Biochemist: Which surface does this antibody Fv cover on the Rho-binding antiterminator from Shewanella?

The target: MQSYTPINCDHHDYIELACVRGYPLIIILTDGSEVRGRALTTETRADHSEWLVVKTAVHQRSIRLDSIAKISTDIEGASFSSINLK

The starting design: VH: QVQLVQSGGGVVQPRRSLRLSCAASGFTFSKSDMHWVRQAPGKGLEWVAVIGSDGDDKYYADSVKGRFTVSRDNSKNTLYLQMNSLRAEDTSVYYCARTRYDESPDVDSVLFLDTWGQGTLVTVSS VL: QPVLTQPPSASGSPGQRVTISCSGSSSNIGISFVNWYQQLPGTAPKLLIYSYTKRPSGVPDRFSGSKSGTSASLAISGLQSEDEAVYYCAAETVGDTEPLVFGGGTKLTVL

Computed backbone of the complex, before any changes:
């Protein structure tokens, strides 16, 4: 995963919504790894890659958007339950 | 050299209390998240608690929640575990451990425990 | 709730290669960046492998880690008698309040 590939605009909108609403996310990476955290914000880095920032127990994590295969949330009243990005 | 030196263990009766200490040296303690992990005799490792570097975020295993309190004094480079209402099943060697975070190409901050204290035995018996 | 499953024991003769597996217990629980710890008899655990495959300074390259899907493996080549220990895998949990879970440990015997 060296070069960054921008994700679909509709998928990006769901990620931004999760950040605005502060959804607790279950994030499945393209390699099958799972990351959990509360959505905080997105960031663009100097190499133009975009990252999702989440809060975990005592730490923050950033996940490169093109490495995300699926996001899910089980919070009541959420605008989505799961979105496949890959 | 990064070191974690533990103290405060011993033999206590059920329902009594103990405080464990873990003294840190060789790194910037105030910037490290810290964990407690225990091991009952002849058993595997069990995660117990974590405290964030600023001391505000604390989390506990269900088996100890409400009875144990993790704390830190960054001016003394010392981590503590206050263990109240001790039970026989709390008998274990208790380890403190320093959290490190690794960067990968697609995920920042992958958690691992790179340095462990020597362990402190707590025996709860009547 | 997440469970990491390891074989309870493994064995090998000096000079051989042994592999120890670590797998998640359900389809809703992937292995998130597996670490391996070595616990020699009577001592504290020691970090052996982090982030699936990386070795900290001082760990010989005959210790290697890998992943395959939802499983991780520790391989020990050129087995030595001092490798007799319990080996634990660990991973970050999927829960938001318990950041770390350990496998049950694999007792390695060198024959």
């Amino acid at each position: 995963m060296q070069s960054y590939t921008p994700i679909n605009c509709d998928h990006h909108d769901y990620i931004e919504l999760a950040c605005v609403r502060g959804y607790p996310l279950i994030i499945i990476l393209t390699d099958g790894s799972e990351v959990r955290g509360r959505a905080l914000t997105t960031e663009t880095r100097a190499d133009h890659s975009e990252w999702l920032v989440v809060k975990t127990a005592v730490h923050q994590r950033s996940i490169r958007l093109d490495s995300i295969a699926k996001i899910s949330t089980d919070i009541e009243g959420a605008s989505f339950s799961s979105i496949n990005l890959k | 050299q990064v070191q974690l030196v533990q103290s405060g263990g011993g033999v206590v009766q059920p329902r009594r209390s103990l405080r464990l200490s873990c003294a840190a040296s060789g790194f910037t303690f105030s910037k490290s998240d810290m964990h407690w992990v225990r091991q009952a005799p002849g058993k595997g490792l069990e995660w117990v608690a974590v405290i964030g570097s600023d001391g505000d975020d604390k989390y506990y295993a269900d088996s100890v929640k409400g009875r144990f309190t993790v704390s830190r004094d960054n001016s003394k480079n010392t981590l503590y575990l206050q263990m109240n209402s001790l039970r026989a099943e709390d008998t274990s060697v208790y380890y403190c451990a320093r959290t490190r975070y690794d960067e990968s190409p697609d995920v920042d901050s992958v958690l691992f425990l790179d340095t462990w204290g020597q362990g402190t035995l707590v025996t709860v018996s009547s | 709730q997440p469970v990491l499953t390891q074989p309870p024991s493994a064995s090998g003769s000096p000079g051989q290669r042994v592999t120890i597996s670590c797998s998640g217990s359900s389809s809703n629980i992937g292995i998130s960046f597996v670490n391996w710890y070595q616990q020699l008899p009577g001592t504290a655990p020691k970090l052996l492998i982090y982030s699936y495959t990386k070795r900290p300074s001082g760990v010989p390259d005959r210790f290697s880690g890998s992943k395959s899907g939802t499983s991780a493996s520790l391989a020990i080549s050129g087995l030595q008698s001092e490798d007799e220990a319990v080996y634990y895998c660990a991973a970050e949990t999927v829960g938001d309040t318990e950041p770390l879970v350990f496998g049950g440990g694999t007792k390695l015997t060198v024959l």

Structural biologist: Mainly the strands and loops around target Leu29 to Arg36 and Lys55 to Arg64. Numbering runs sequentially along each chain, without an antibody scheme. Every structure and binding effect I describe is computed, not measured.

Biochemist: With the starting design as the reference, is heavy-chain Y59W an improvement?

Structural biologist: No, it's predicted to be on par, so the reference stays. Tryptophan keeps tyrosine's packing against target Ala57 and the hydrogen bond to its backbone, which may be enough, though contact with target Val58 goes.

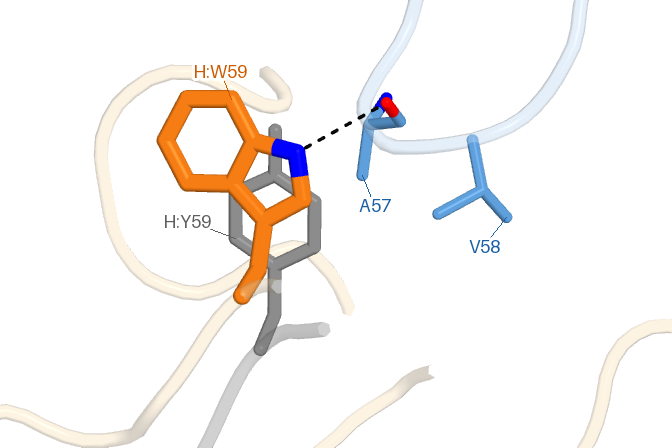
Heavy-chain Y59W, with the old side chain gray, the new one orange, and target Ala57 and Val58 blue. Each close-up shows one of several predicted models, with close polar atoms joined by dashes; only those that persist from model to model count as bonds in the text.

Biochemist: How do heavy-chain Y59I, Y101H and D106L alter recognition?

Structural biologist: Predicted recognition worsens sharply. In the reference, Tyr59 meets target Ala57 and Val58, Tyr101 target His59, and Asp106 target Arg64 and Ser67. The mutant can't be placed reliably, and no single edit can be blamed.

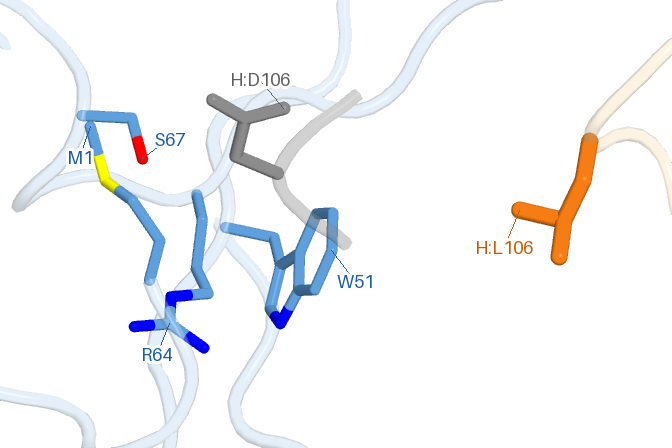
Heavy-chain D106L overlaid on the reference pose, with target Met1, Trp51, Arg64 and Ser67.

Biochemist: Do heavy-chain Y59S and Y101H with light-chain S32Y sacrifice binding strength?

Structural biologist: Yes, much predicted strength is sacrificed. Both heavy-chain tyrosines shrink, while a bulky ring replaces a serine hydrogen-bonded to the backbone of target Glu34. Any of these could hurt; the new contacts are uncertain.

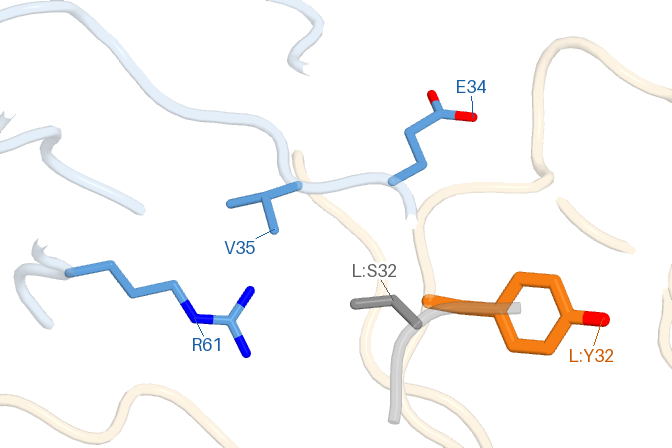
Light-chain S32Y overlaid on the reference pose, with target Glu34, Val35 and Arg61.

Biochemist: Are heavy-chain D57W and Y101Q with light-chain D96K likely to make it stickier?

Structural biologist: No, it's expected to be far less sticky, with no dependable pose. Tryptophan can't reproduce Asp57's salt bridge to target Lys55, and glutamine offers target His59 no ring. Light-chain Asp96 has no steady contact, but its charge reversal could also matter.

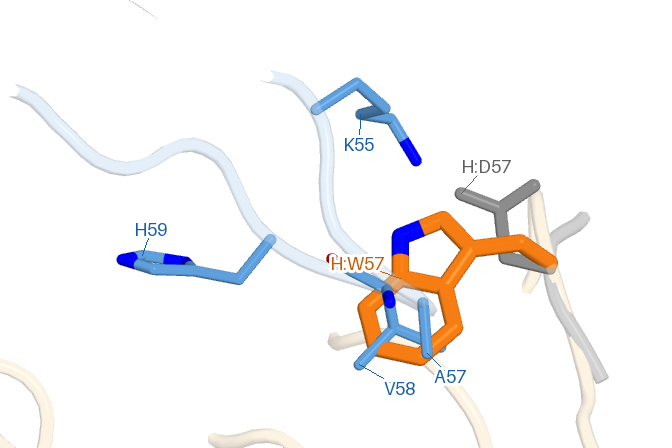
Heavy-chain D57W overlaid on the reference pose, with target Lys55, Ala57, Val58 and His59.

Biochemist: Does heavy-chain L111Y make this a better binder?

Structural biologist: No, a far worse one in the prediction. Leu111 makes no consistent target contact and the mutant's placement is unclear, so contacts don't explain it. Perhaps the larger ring disturbs its loop, CDR-H3.

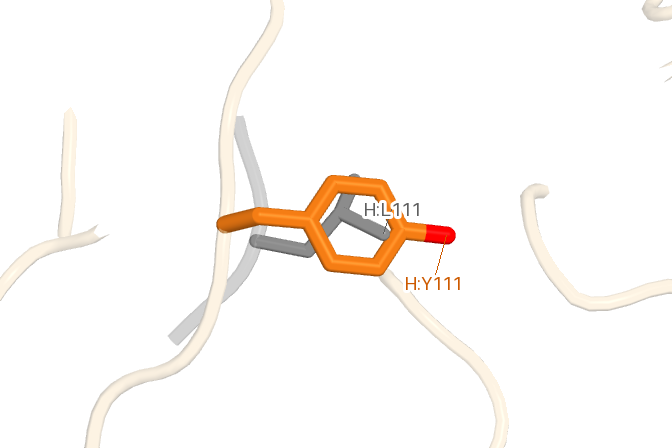
Heavy-chain L111Y overlaid on the reference pose, with no target residue close enough to draw.

Biochemist: How would you tag heavy-chain D57Y: better, worse or tie?

Structural biologist: Worse, by a large predicted margin. Asp57 pairs with target Lys55 and rests against target Val58. No trustworthy pose emerges, but losing the negative charge plausibly hurts both this mutant and the one containing D57W.

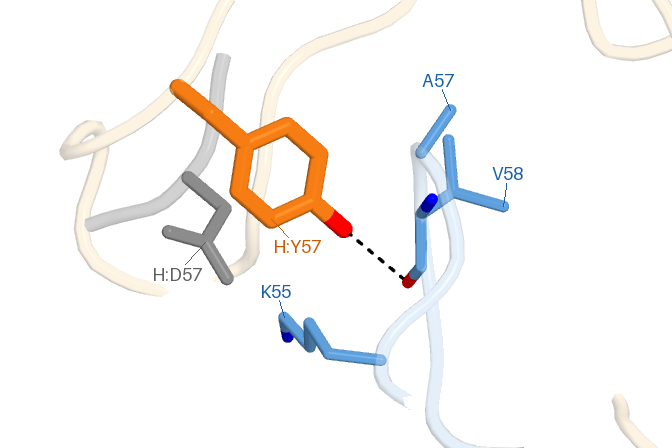
Heavy-chain D57Y with target Lys55, Ala57 and Val58.

Biochemist: Is heavy-chain Y59M with V107Y an improvement?

Structural biologist: No, it's a predicted step backward. Methionine lacks Tyr59's hydrogen-bond donor for target Ala57, and tyrosine may be too large where Val107 meets target Ile63. Both are inferences, since the mutant's geometry is unsettled.

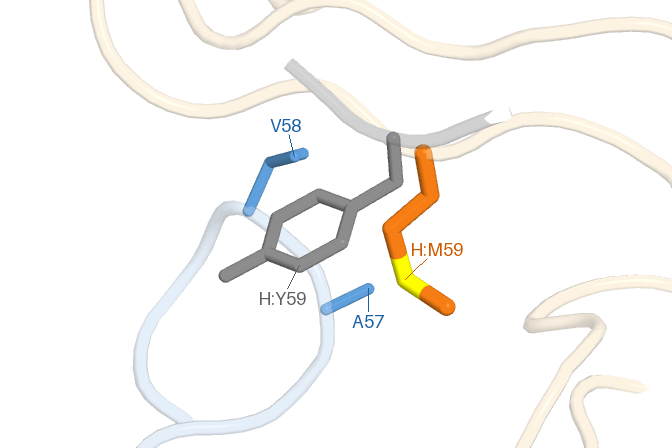
Heavy-chain Y59M with target Ala57 and Val58.

Biochemist: What do heavy-chain D33M and V107P do to recognition?

Structural biologist: Modelled recognition worsens greatly, leaving no clear pose. Methionine lengthens a short side chain lying against target Val58. Proline might distort the stretch of CDR-H3 whose backbone pairs with target Ser62 and Arg64.

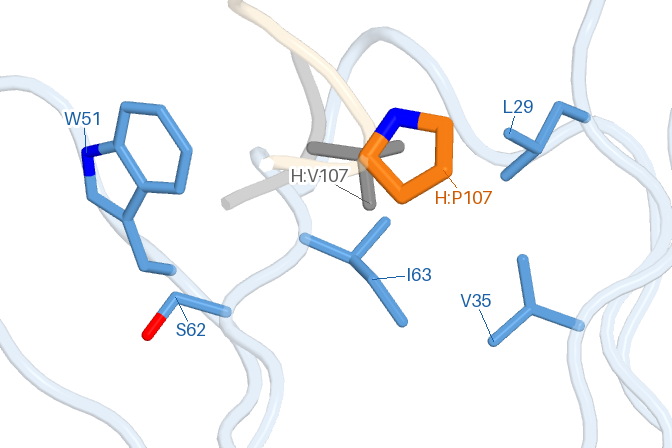
Heavy-chain V107P with target Leu29, Val35, Trp51, Ser62 and Ile63.

Biochemist: Does heavy-chain D33L sacrifice strength?

Structural biologist: Yes, the predicted loss is large. Leucine looks a natural partner for target Val58, yet the mutant finds no convincing placement. Taken with D33M, this suggests the position needs something short or polar.

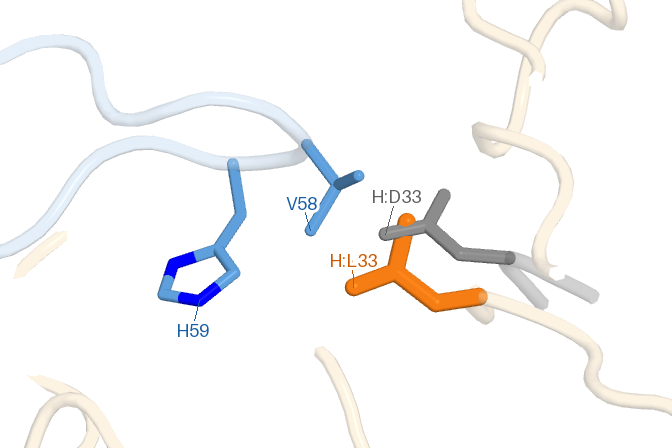
Heavy-chain D33L with target Val58 and His59.

Biochemist: Is heavy-chain G52L with light-chain N28S likely to be stickier?

Structural biologist: No, it's predicted to be less sticky. Gly52 only grazes target Val58, as Asn28 does target Glu34. Leucine may not fit glycine's space, but with the pose uncertain, the cause stays open.

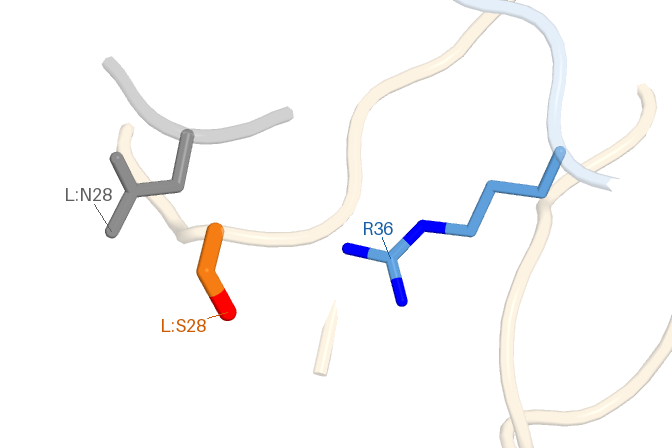
Light-chain N28S overlaid on the reference pose, with target Arg36.

Biochemist: Does heavy-chain V110A make a better binder?

Structural biologist: No, predicted binding is about the same, so the starting design remains the reference. Valine and alanine both merely brush target Arg61, so trimming apparently costs little.

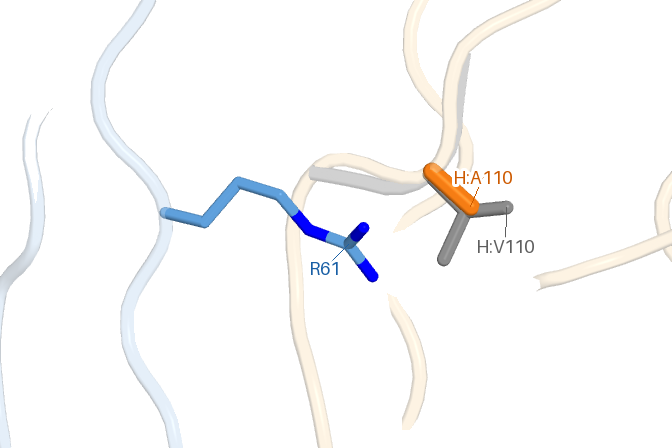
Heavy-chain V110A with target Arg61.

Biochemist: Better, worse or tie for heavy-chain D106Y?

Structural biologist: Better, by prediction, and it becomes the reference. Tyrosine retains the backbone pairing with target Arg64 and the contact with target Ser67. It also lies against that arginine and hydrogen-bonds to the backbone of target Gln2. The reach of a polar-tipped ring seems to outweigh a lost salt bridge between light-chain Lys67 and target Asp31.

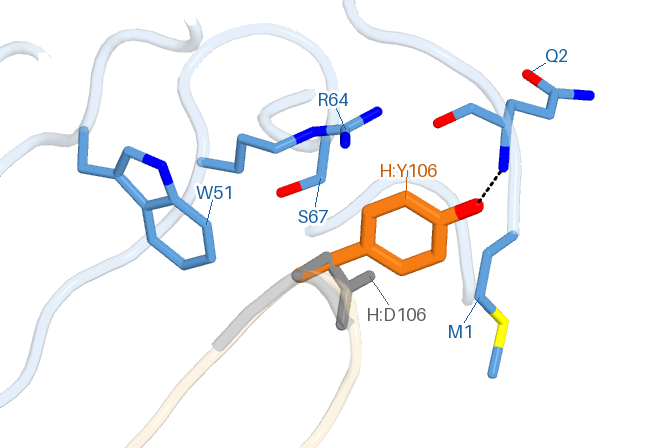
Heavy-chain D106Y with target Met1, Gln2, Trp51, Arg64 and Ser67.

Biochemist: Is heavy-chain L111Y an improvement on this new reference?

Structural biologist: No, it's a large predicted step backward. Leucine skims target Arg61, whereas tyrosine presses against target His59. Heavy-chain Ser109 loses its hydrogen bond to that histidine, and heavy-chain Tyr106 its bond to target Gln2, suggesting the ring unsettles the loop.

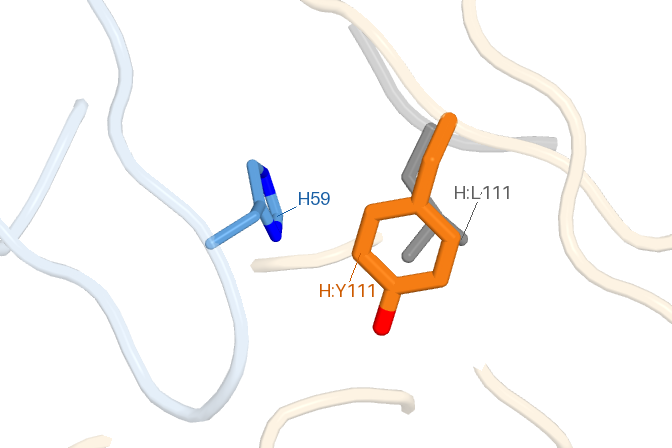
Heavy-chain L111Y with target His59.

Biochemist: How do heavy-chain D108T and S109N with light-chain V94H alter recognition?

Structural biologist: Predicted recognition improves, and all three join the reference. Thr108 gives up aspartate's salt bridge to target Arg45, but keeps the pairing with target Ser62 and adds a hydrogen bond from its backbone to target Arg61. Asn109 trades serine's hydrogen bond to target His59 for packing. Where valine touches target Glu34 and Arg36, His94 touches target Val35 and Arg36 and hydrogen-bonds to Arg61. Closer engagement of Arg61 may help, though no edit earns the credit alone.

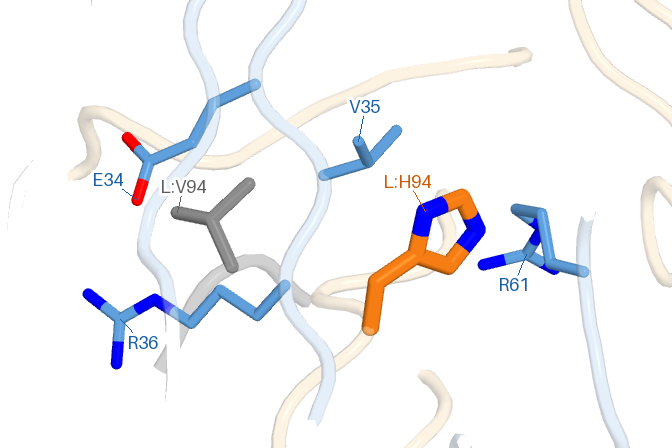
Light-chain V94H, the old binder overlaid on the new pose, with target Glu34, Val35, Arg36 and Arg61.

Biochemist: Do heavy-chain V110I and light-chain D96G sacrifice strength?

Structural biologist: No, predicted strength improves, making this mutant the reference. Local contacts hardly explain it: Ile110 still just brushes target Arg61, and Gly96 drops faint contacts with target Arg38, Lys55 and Ala57. The benefit may be indirect. Light-chain Ile31 gains backbone pairing with target Glu34, and heavy-chain Tyr59 regains its hydrogen bond to target Ala57, although light-chain His94 lets go of target Val35 and Arg61.

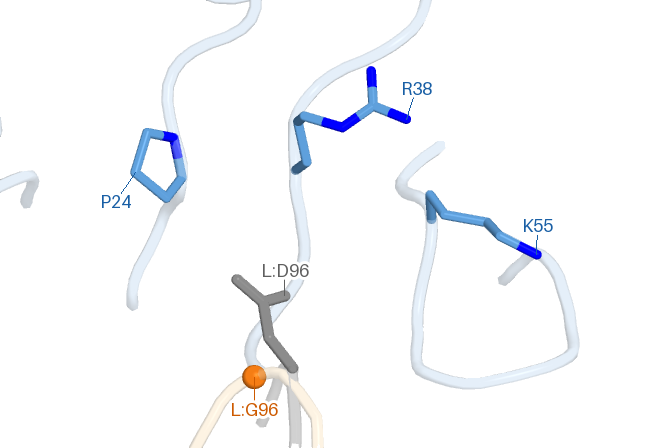
Light-chain D96G with target Pro24, Arg38 and Lys55.

Biochemist: Is heavy-chain Y101E likely to make it stickier?

Structural biologist: No, it's expected to be far less sticky. Tyrosine leans on target His59, while glutamate finds no lasting partner, and hydrogen bonds to the backbones of target Gln60 and Glu34 disappear elsewhere. The large ring probably matters, consistent with the mutants carrying histidine or glutamine here.

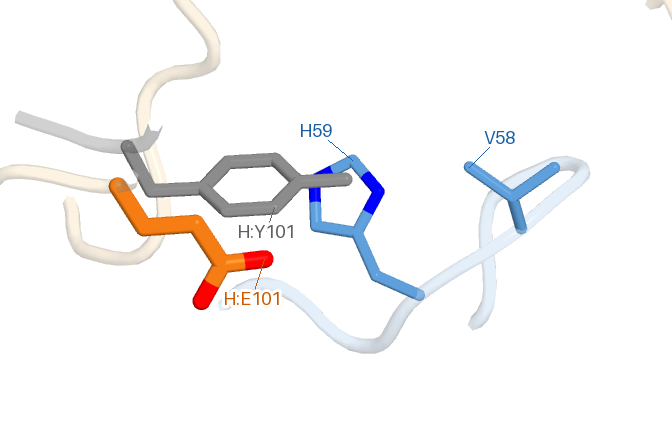
Heavy-chain Y101E with target Val58 and His59.

Biochemist: Which design is best overall?

Structural biologist: The one carrying heavy-chain D106Y, D108T, S109N and V110I with light-chain V94H and D96G. Its predicted binding is far better than the starting design's, and its interface is confidently modelled.

Its sequence: VH: QVQLVQSGGGVVQPRRSLRLSCAASGFTFSKSDMHWVRQAPGKGLEWVAVIGSDGDDKYYADSVKGRFTVSRDNSKNTLYLQMNSLRAEDTSVYYCARTRYDESPYVTNILFLDTWGQGTLVTVSS VL: QPVLTQPPSASGSPGQRVTISCSGSSSNIGISFVNWYQQLPGTAPKLLIYSYTKRPSGVPDRFSGSKSGTSASLAISGLQSEDEAVYYCAAETHGGTEPLVFGGGTKLTVL

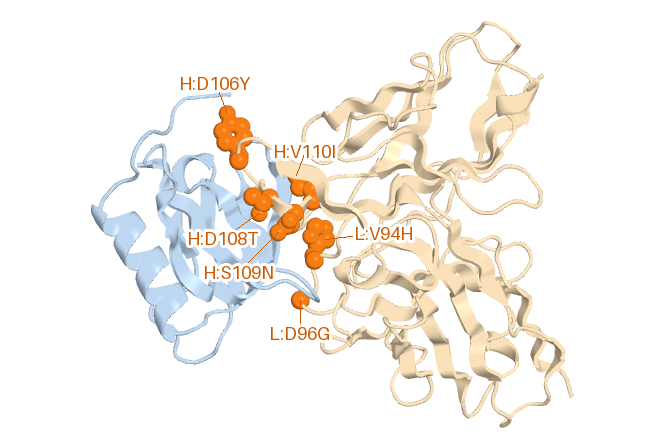
The whole final complex, target pale blue and binder pale orange, with side chains that differ from the start as orange spheres.

Biochemist: What does this target want from a binder?

Structural biologist: The predictions favor backbone pairing with its strands: heavy-chain Tyr106 and Thr108 with target Arg64 and Ser62, and light-chain Ile31 with target Glu34. Tyrosine at heavy-chain 106 is the only gain traced to a single edit. Neutral polar residues at heavy-chain 108 and 109 with light-chain His94 are favored as a group, as is heavy-chain Ile110 with light-chain Gly96.

Around target Lys55 to His59, they favor keeping heavy-chain Asp33, Asp57 and Tyr101, with an aromatic hydrogen-bond donor at heavy-chain 59. They argue against hydrophobic replacements at heavy-chain 33, bulky rings at heavy-chain 57 or 111, and removing the tyrosine that meets target His59.